# A nanobody against toluene-4-monooxygenase system protein B

The site on toluene-4-monooxygenase system protein B, from Actinomycetes, poses a mixed chemical problem. Strands rich in leucine, isoleucine and proline lie beside a glutamate-bearing loop and helical histidines, so a binder meets hydrocarbon, charge and hydrogen-bonding groups on one surface.

Target sequence: MALLPLTALFEGDVLELLIPVDDADSVETVTAAIAHHVVGHRVAHRDAPIRLRHNGNVLDPHATIGASGVGPLDHVEAFYD

Starting nanobody: QVQLVETGGGLVQAGGSLRLSCAASGRSISDFFMAWFRQAPGTEREFVALITILGRTFYADSVKGRFVISRDNDKNMAYLQMNSLKSEDTAIYYCGAIEAVYLGGGVYALGERYWGQGTQVTVSS

Computed backbone of the complex, before any changes:
Amino acid sequence: MALLPLTALFEGDVLELLIPVDDADSVETVTAAIAHHVVGHRVAHRDAPIRLRHNGNVLDPHATIGASGVGPLDHVEAFYD
Amino acid sequence: QVQLVETGGGLVQAGGSLRLSCAASGRSISDFFMAWFRQAPGTEREFVALITILGRTFYADSVKGRFVISRDNDKNMAYLQMNSLKSEDTAIYYCGAIEAVYLGGGVYALGERYWGQGTQVTVSS
């Protein structure tokens, strides 16, 4: 397992984050980690699933982040689906 | 405003070593991630290494085990030790400073980014 630094922006937030994740983490786990720092602070909670986008493509929440084509310091976007 | 000047580039034989230095002025680097990127002709700038404010390091897969990033906040310097150099490492190397605020749990909010003008590294076979 290897540490993967990502930059992330939650749709509607103004602060870009740097977040280190495990490359074996699921996309769902990474998405939740991003949301933890944003939802209820700068973006309102919504009763809807949150998804992750990389290079315009919505990632499979059950795949690992490392197998999803996401490399070090790549930019991902989190958003309510 | 932060100004960054890279030194230590040059011509080196494959298998050799170089140490790049990045001198910062204007502000202390204690509030900044320090990073190295590189760009070979006809390619986009690629990530090489990053060191956080707290000293955690990250490397591109292509340089892991060969390159070591470090910082000296007292001297306002960042460094890249490059060992076991390959022809594929030939590029202009850019130092970067990325303002960051720690949020907890290993996570930072990112701010302004500053770049140097670069230093050429050429690895001959």

Every structure and outcome here is a computed prediction, untested by experiment. Residues are numbered sequentially along each chain, not by an antibody scheme.

At the start, the binder's CDR3 pairs its backbone with target E16 and L18 and reaches target H37. CDR1 rests on target L18, CDR2 on target L3 and P5, and the framework on target P72 and L73. Each variant makes replacements in the binder and is compared with the current lead, initially this design.

## 1. G104->P

Binder G104, in CDR3, only grazes target H37. Against the current lead, G104->P is predicted to bind more weakly. Proline makes the same marginal contact, so the interface offers no explanation; its ring may restrict a loop backbone that glycine leaves free. The starting design remains the lead.

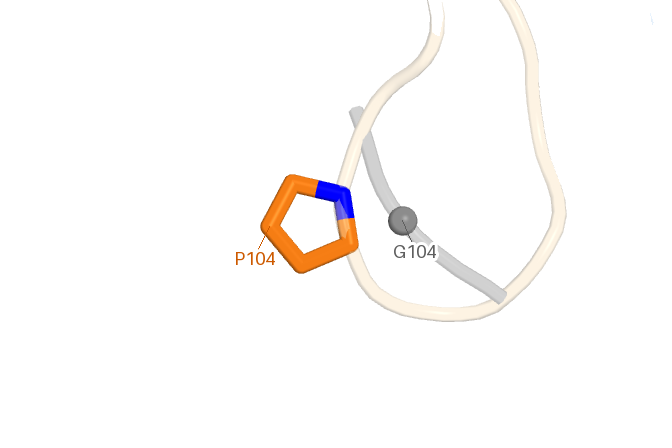
G104->P, with no target residue near enough to draw; close-ups show the old side chain in gray, the new in orange and target residues in blue. Dashes in these pictures mark polar contacts in a single prediction; the text follows the consensus of the predictions, so the two can differ.

## 2. G104->D + L110->V

Binder G104 skims target H37, while L110, also in CDR3, lies against target T7, E16, L17 and L18 and pairs its backbone with E16. Once these replacements are made, the binder is expected to hold the target more tightly, and this becomes the lead.

D104 still only skims H37, and V110 keeps everything but T7. Binder L50 gains target P5, while R56 loses its packing against target L3. These shifts do not clearly explain the gain or assign it to either replacement.

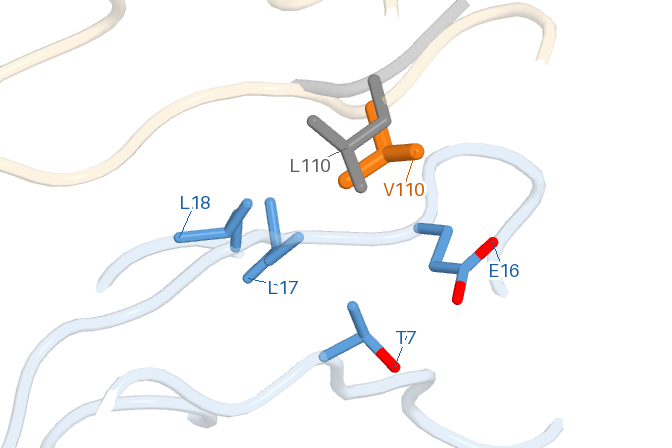
L110->V with target T7, E16, L17 and L18.

## 3. F33->K + L50->V

Binder F33, in CDR1, covers target L18, and L50, in CDR2, meets target P5 and L73. With both replaced, the binder is predicted to bind far less readily, and the lead stands. No reliable bound arrangement emerges. Placing a charge against leucine is a plausible cause, but the shortening at position 50 could also contribute.

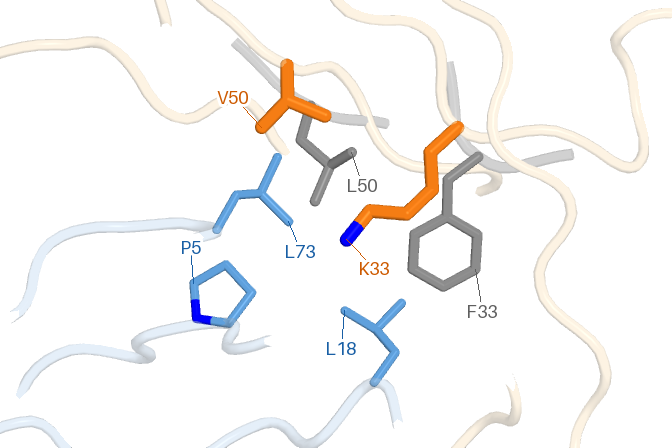
L50->V + F33->K with target P5, L18 and L73.

## 4. R56->F + D104->T + R113->A

Binder R56, in CDR2, brushes target M1 and A2, and D104 brushes target H37. R113, in CDR3, forms a salt bridge with target E16. Relative to the current lead, predicted binding is weaker, so the variant is dropped. F56 and A113 make no lasting contact, and T104 stays marginal. The lost salt bridge is the likeliest cause, though it is not isolated here.

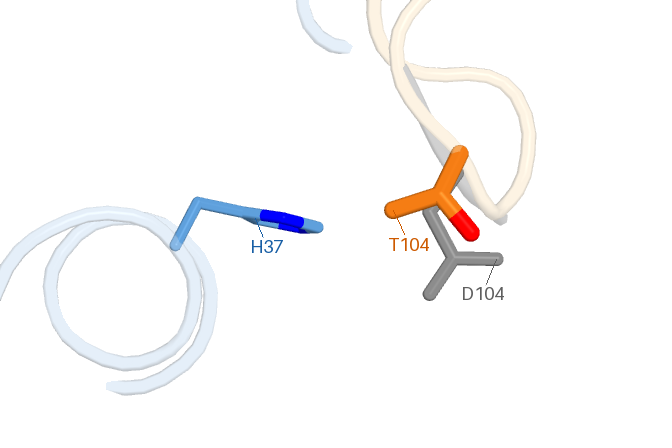
D104->T with target H37.

## 5. T52->D + V107->T

Binder T52, in CDR2, has no consistent target contact, whereas V107, in CDR3, nestles against target L17, I19 and H37. After these replacements, the modelled binder grips more tightly and becomes the lead.

D52 is also out of contact. T107, close to valine in shape, keeps the packing and adds a hydrogen bond to H37. A hydroxyl plausibly suits this boundary between aliphatic residues and histidine, although D52 may share the credit.

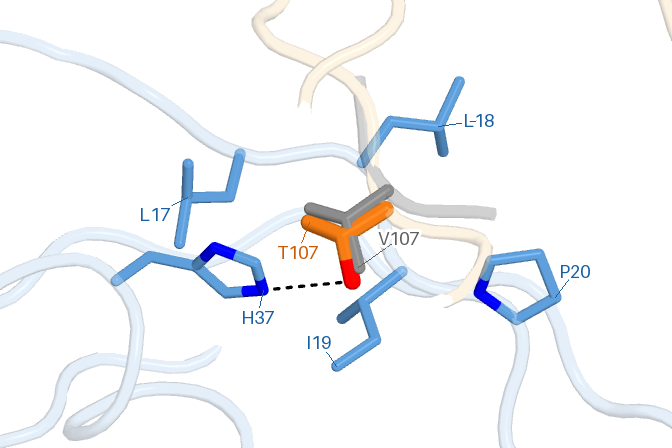
V107->T with target L17, L18, I19, P20 and H37.

## 6. R56->Q + F58->V + V110->Y

Binder R56 lightly touches target L3 and P20, and F58, in CDR2, rests on target L3 and P5. V110 lies along target E16, L17 and L18. Carrying these replacements, the binder is expected to bind less readily, and the lead is unchanged.

Q56 grazes L3, V58 adds target P72, and Y110 adds target T7 while retaining the backbone bond to E16. The contacts do not account for the decline, and touching more residues need not mean a better fit.

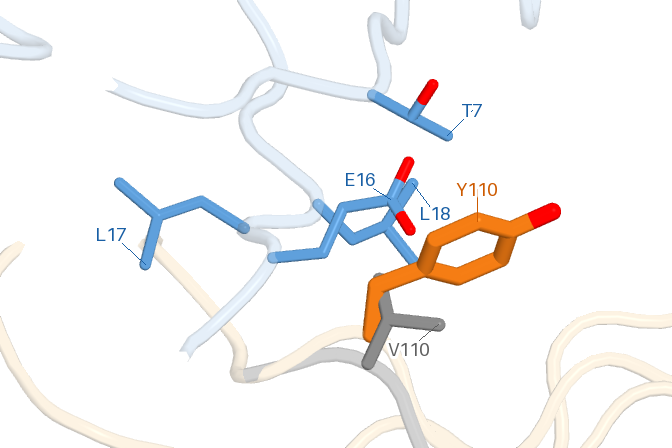
V110->Y with target T7, E16, L17 and L18.

## 7. F33->I

The ring of binder F33 sits on target L18. Compared with the current lead, F33->I gives stronger predicted binding and is carried forward.

I33 keeps the L18 contact. Binder F58 now reaches target P20 and Y108 packs against L18, while L50 lets go of target P5. The smaller aliphatic side chain may allow neighbouring residues to settle around the target strand.

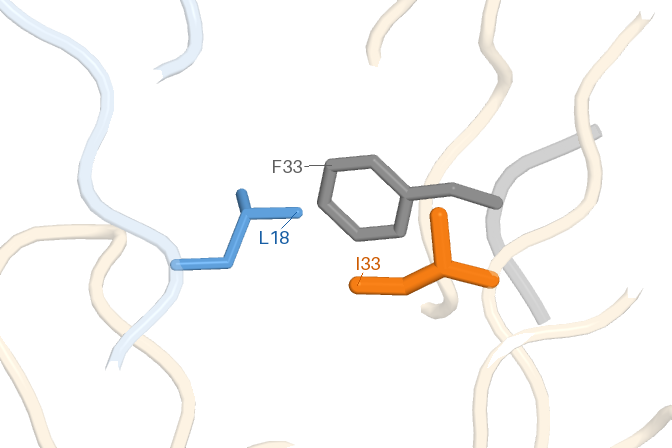
F33->I with target L18.

## 8. F58->Y + V110->A

Binder F58 spans target L3, P5 and P20, and V110 covers target E16, L17 and L18. Once both are replaced, the computed hold on the target is looser, and the lead stays. Y58 has the same partners as phenylalanine, but A110 retains only the backbone bond to E16. Alanine is probably too short to cover the leucines, though a cost from the tyrosine hydroxyl cannot be excluded.

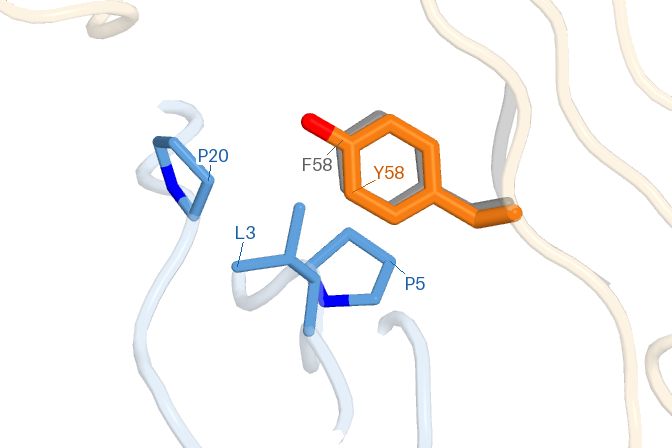
F58->Y with target L3, P5 and P20.

## 9. L50->S + T107->V

Binder L50 contacts target L73, and T107 sits against target L17, I19 and H37, hydrogen bonding to the histidine. With these replacements, the binder is predicted to bind less readily, so neither is kept.

S50 loses contact, V107 packs without the hydrogen bond, and binder L103 slips off H37. This fits a useful hydroxyl at position 107, but the effect of serine is mixed in.

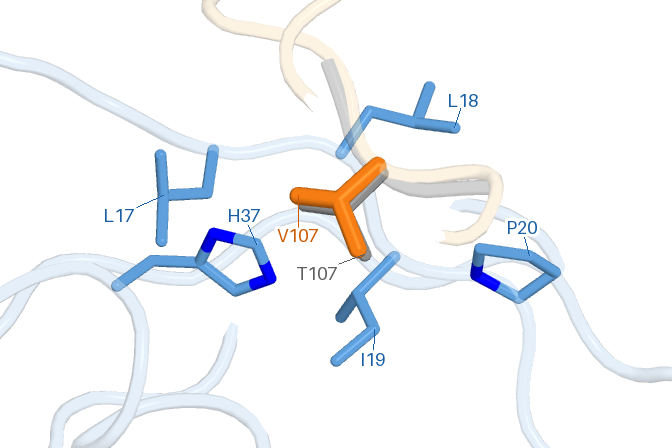
T107->V with target L17, L18, I19, P20 and H37.

## 10. R113->D

Binder R113 pairs its positive charge with target E16. Against the current lead, R113->D is weaker in predicted binding and is discarded. D113 has no stable target contact. This lone replacement supports a role for the salt bridge, since aspartate removes the attraction and may also repel the glutamate.

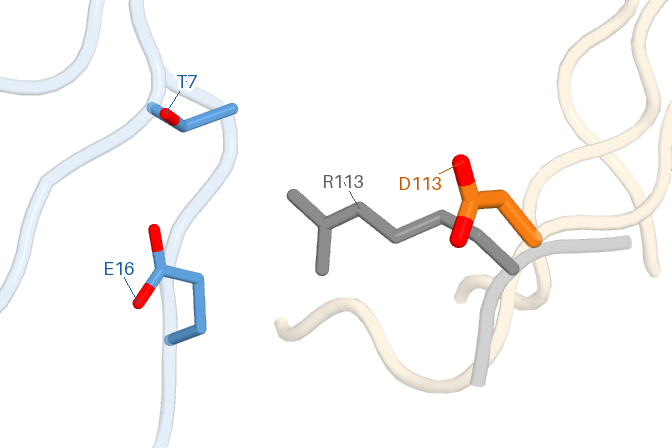
R113->D with target T7 and E16.

## 11. L50->P + D104->E

Binder L50 leans on target L73, and in the current lead D104 hydrogen bonds to target H37. After both replacements, the binder is expected to bind about as before, so the lead is retained.

P50 loses contact, while the longer E104 bonds to target H36 and packs against H37. Binder F58 trades target P20 for P72, I33 leaves target L18, and framework F37 leaves L73. Gains and losses may cancel, and the histidines appear to accept either acid.

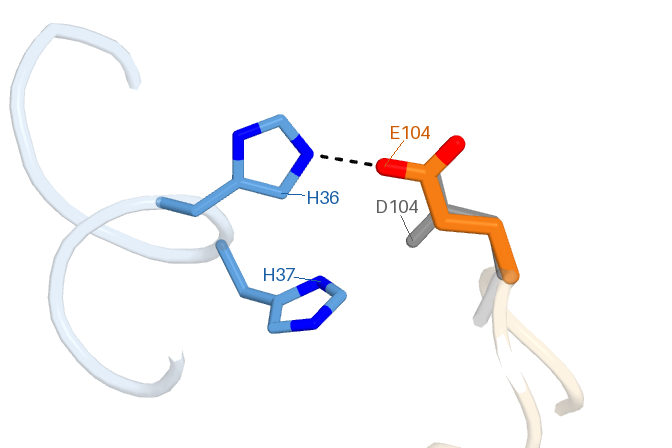
D104->E with target H36 and H37.

## 12. V110->T

Binder V110 packs along target E16, L17 and L18, with a backbone bond to E16. With threonine here, the modelled binder binds less readily, and valine stays.

T110 keeps that bond and adds a hydrogen bond to the E16 backbone, but packs only against L18. The polar contact apparently fails to repay the lost nonpolar packing. The same exchange that accompanies a gain at position 107 seems ill suited here.

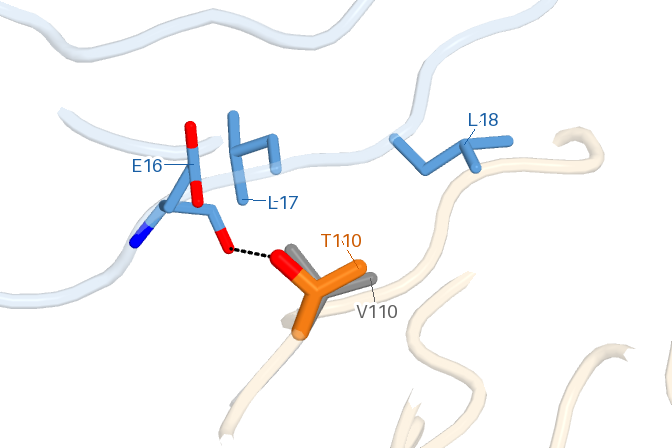
V110->T with target E16, L17 and L18.

## 13. V110->L

This variant restores the original leucine in place of binder V110, which lies on target E16, L17 and L18. Beside the current lead, predicted binding is about equivalent, and V110 is retained.

L110 preserves the packing and backbone bond, although binder I33 loses target L18. Either branched hydrocarbon seems adequate. This hints that D104 supplies the gain in variant 2, though the surrounding sequence differs.

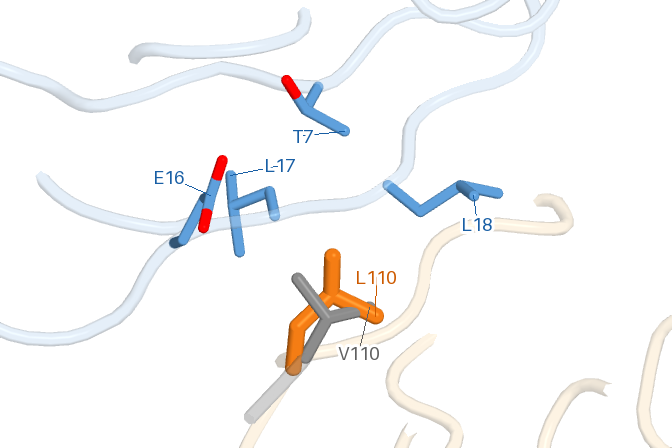
V110->L with target T7, E16, L17 and L18.

## 14. G106->A + V110->D

Binder G106, in CDR3, just reaches target L18 and P20, while V110 rests on target E16, L17 and L18. Once both are replaced, the binder is predicted to bind far more loosely, and the lead holds.

The complex has no dependable modelled arrangement. Aspartate would put a negative charge beside glutamate and leucines, a likely mismatch. A methyl group at position 106 might also crowd the loop.

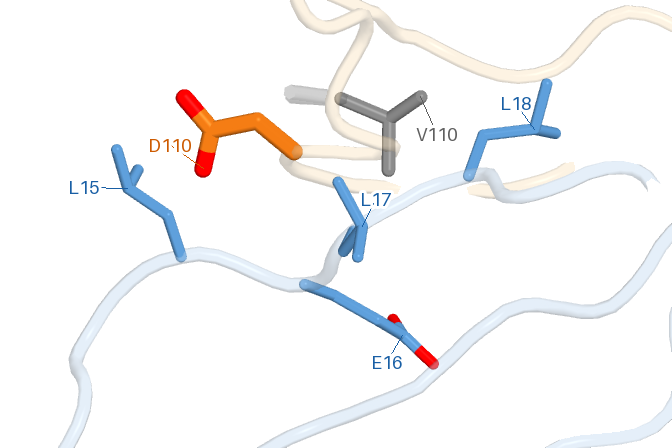
V110->D with target L15, E16, L17 and L18.

## 15. Y108->F

Binder Y108, in CDR3, pairs its backbone with target L18 and also packs against it. With phenylalanine here, the binder is expected to bind much as before, and the lead keeps tyrosine. F108 retains the backbone bond but loses the packing, suggesting that neither this packing nor the hydroxyl contributes much.

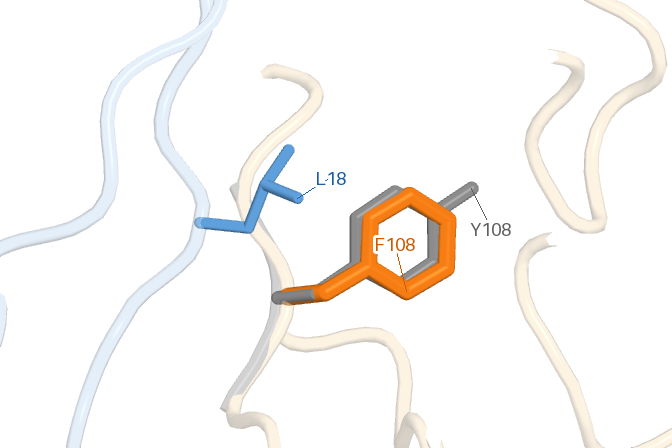
Y108->F with target L18.

## 16. D52->T + R56->M + V101->R

Binder D52 and CDR3 residue V101 make no sustained target contact, and R56 only grazes target P20. Against the current lead, this variant has stronger predicted binding and takes its place.

T52 and M56 are out of contact, and R101 just brushes target L15. Binder F58 gains target L4, while Y108 loses its packing on target L18. These small shifts leave the gain unexplained; an indirect effect on loop shape or charge distribution is possible.

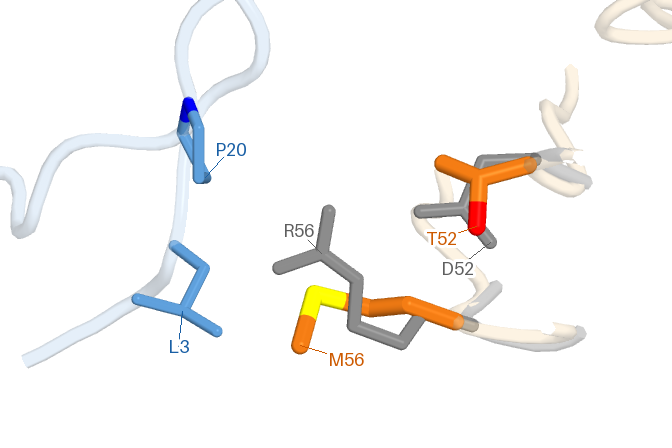
R56->M + D52->T with target L3 and P20.

## 17. T107->G

Binder T107 packs against target L17, I19 and H37, though without its hydrogen bond in this lead. Once it becomes glycine, the computed grip is looser, so threonine stays.

G107 only skims target L18, I19 and P20. Binder Y108 regains its L18 packing, but D104 loses its bond to H37. Removing the side chain probably leaves a gap between strand and helix and unsettles the loop.

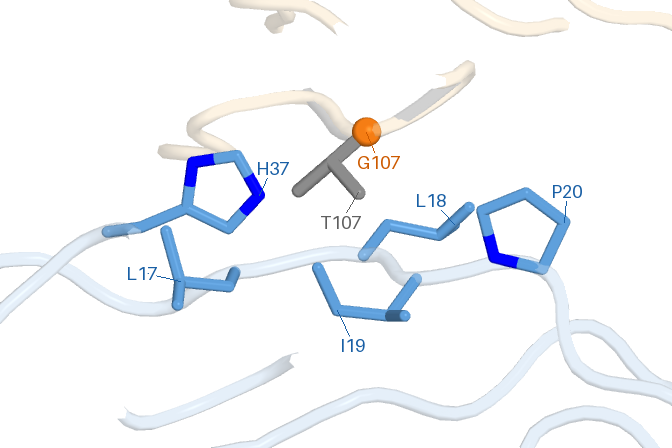
T107->G with target L17, L18, I19, P20 and H37.

## 18. I33->L

Binder I33 rests on target L18. With leucine in its place, the binder is predicted to bind about as readily, and the lead is unchanged. L33 keeps the contact, while binder L50 shifts from target L73 to P5. Aliphatic character and size seem to matter more here than the position of the branch.

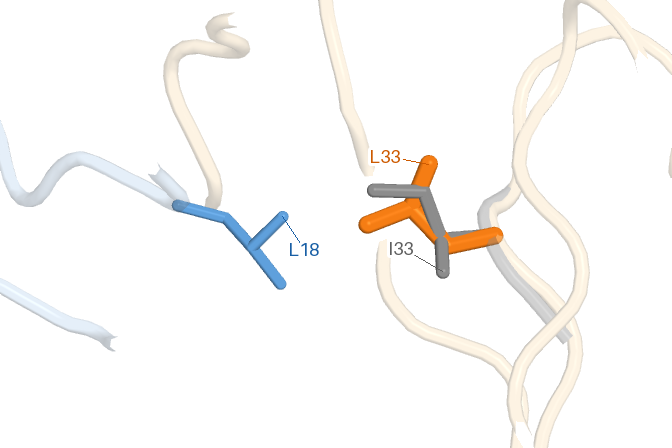
I33->L with target L18.

## The resulting design

The best design is variant 16, with a confidently modelled interface and far stronger predicted binding than the start. It carries F33->I + R56->M + V101->R + G104->D + V107->T + L110->V; position 52 is back to threonine.

Final nanobody: QVQLVETGGGLVQAGGSLRLSCAASGRSISDFIMAWFRQAPGTEREFVALITILGMTFYADSVKGRFVISRDNDKNMAYLQMNSLKSEDTAIYYCGAIEARYLDGGTYAVGERYWGQGTQVTVSS

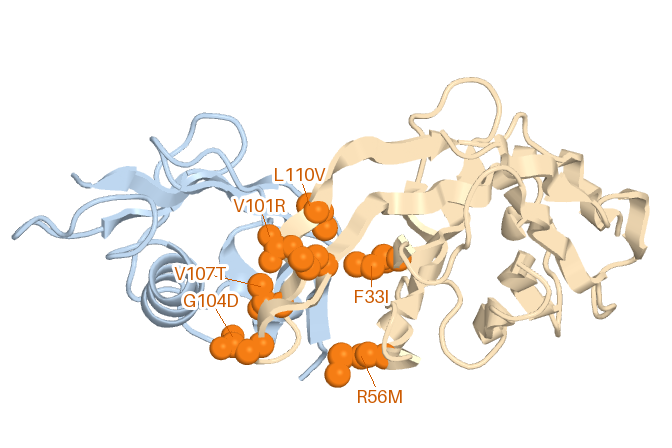
The whole final complex, with the target in pale blue, the binder in pale orange and side chains that differ from the start as orange spheres.

## What this target wants

The predictions favor a CDR3 that pairs with the target backbone, binder 108 to target L18 and binder 110 to target E16, with nonpolar packing around it. Valine or leucine suits position 110, tyrosine or phenylalanine suits 108, and isoleucine or leucine at 33 fares better than the original aromatic. Binder R113 supplies the positive partner for target E16.

Near target H37, the predictions favor threonine at binder 107, whose packing persists while its hydrogen bond comes and goes. They also favor an acid at 104, although that evidence comes from combined replacements.

The remaining interface is hydrophobic. Binder F58 covers target L3, L4, P5 and P20; F37, F47 and L50 gather around target L73; L103 meets target H37; and A109 meets target L15. Their individual contributions are untested, as are those of M56 and R101.

The clearest replacements to avoid, each lowering predicted binding on its own, are proline at 104, glycine at 107, threonine at 110 and aspartate at 113. Lysine at 33 and aspartate at 110 appear only in combinations, but those show the largest predicted losses, which argues for keeping charge off the target's leucines.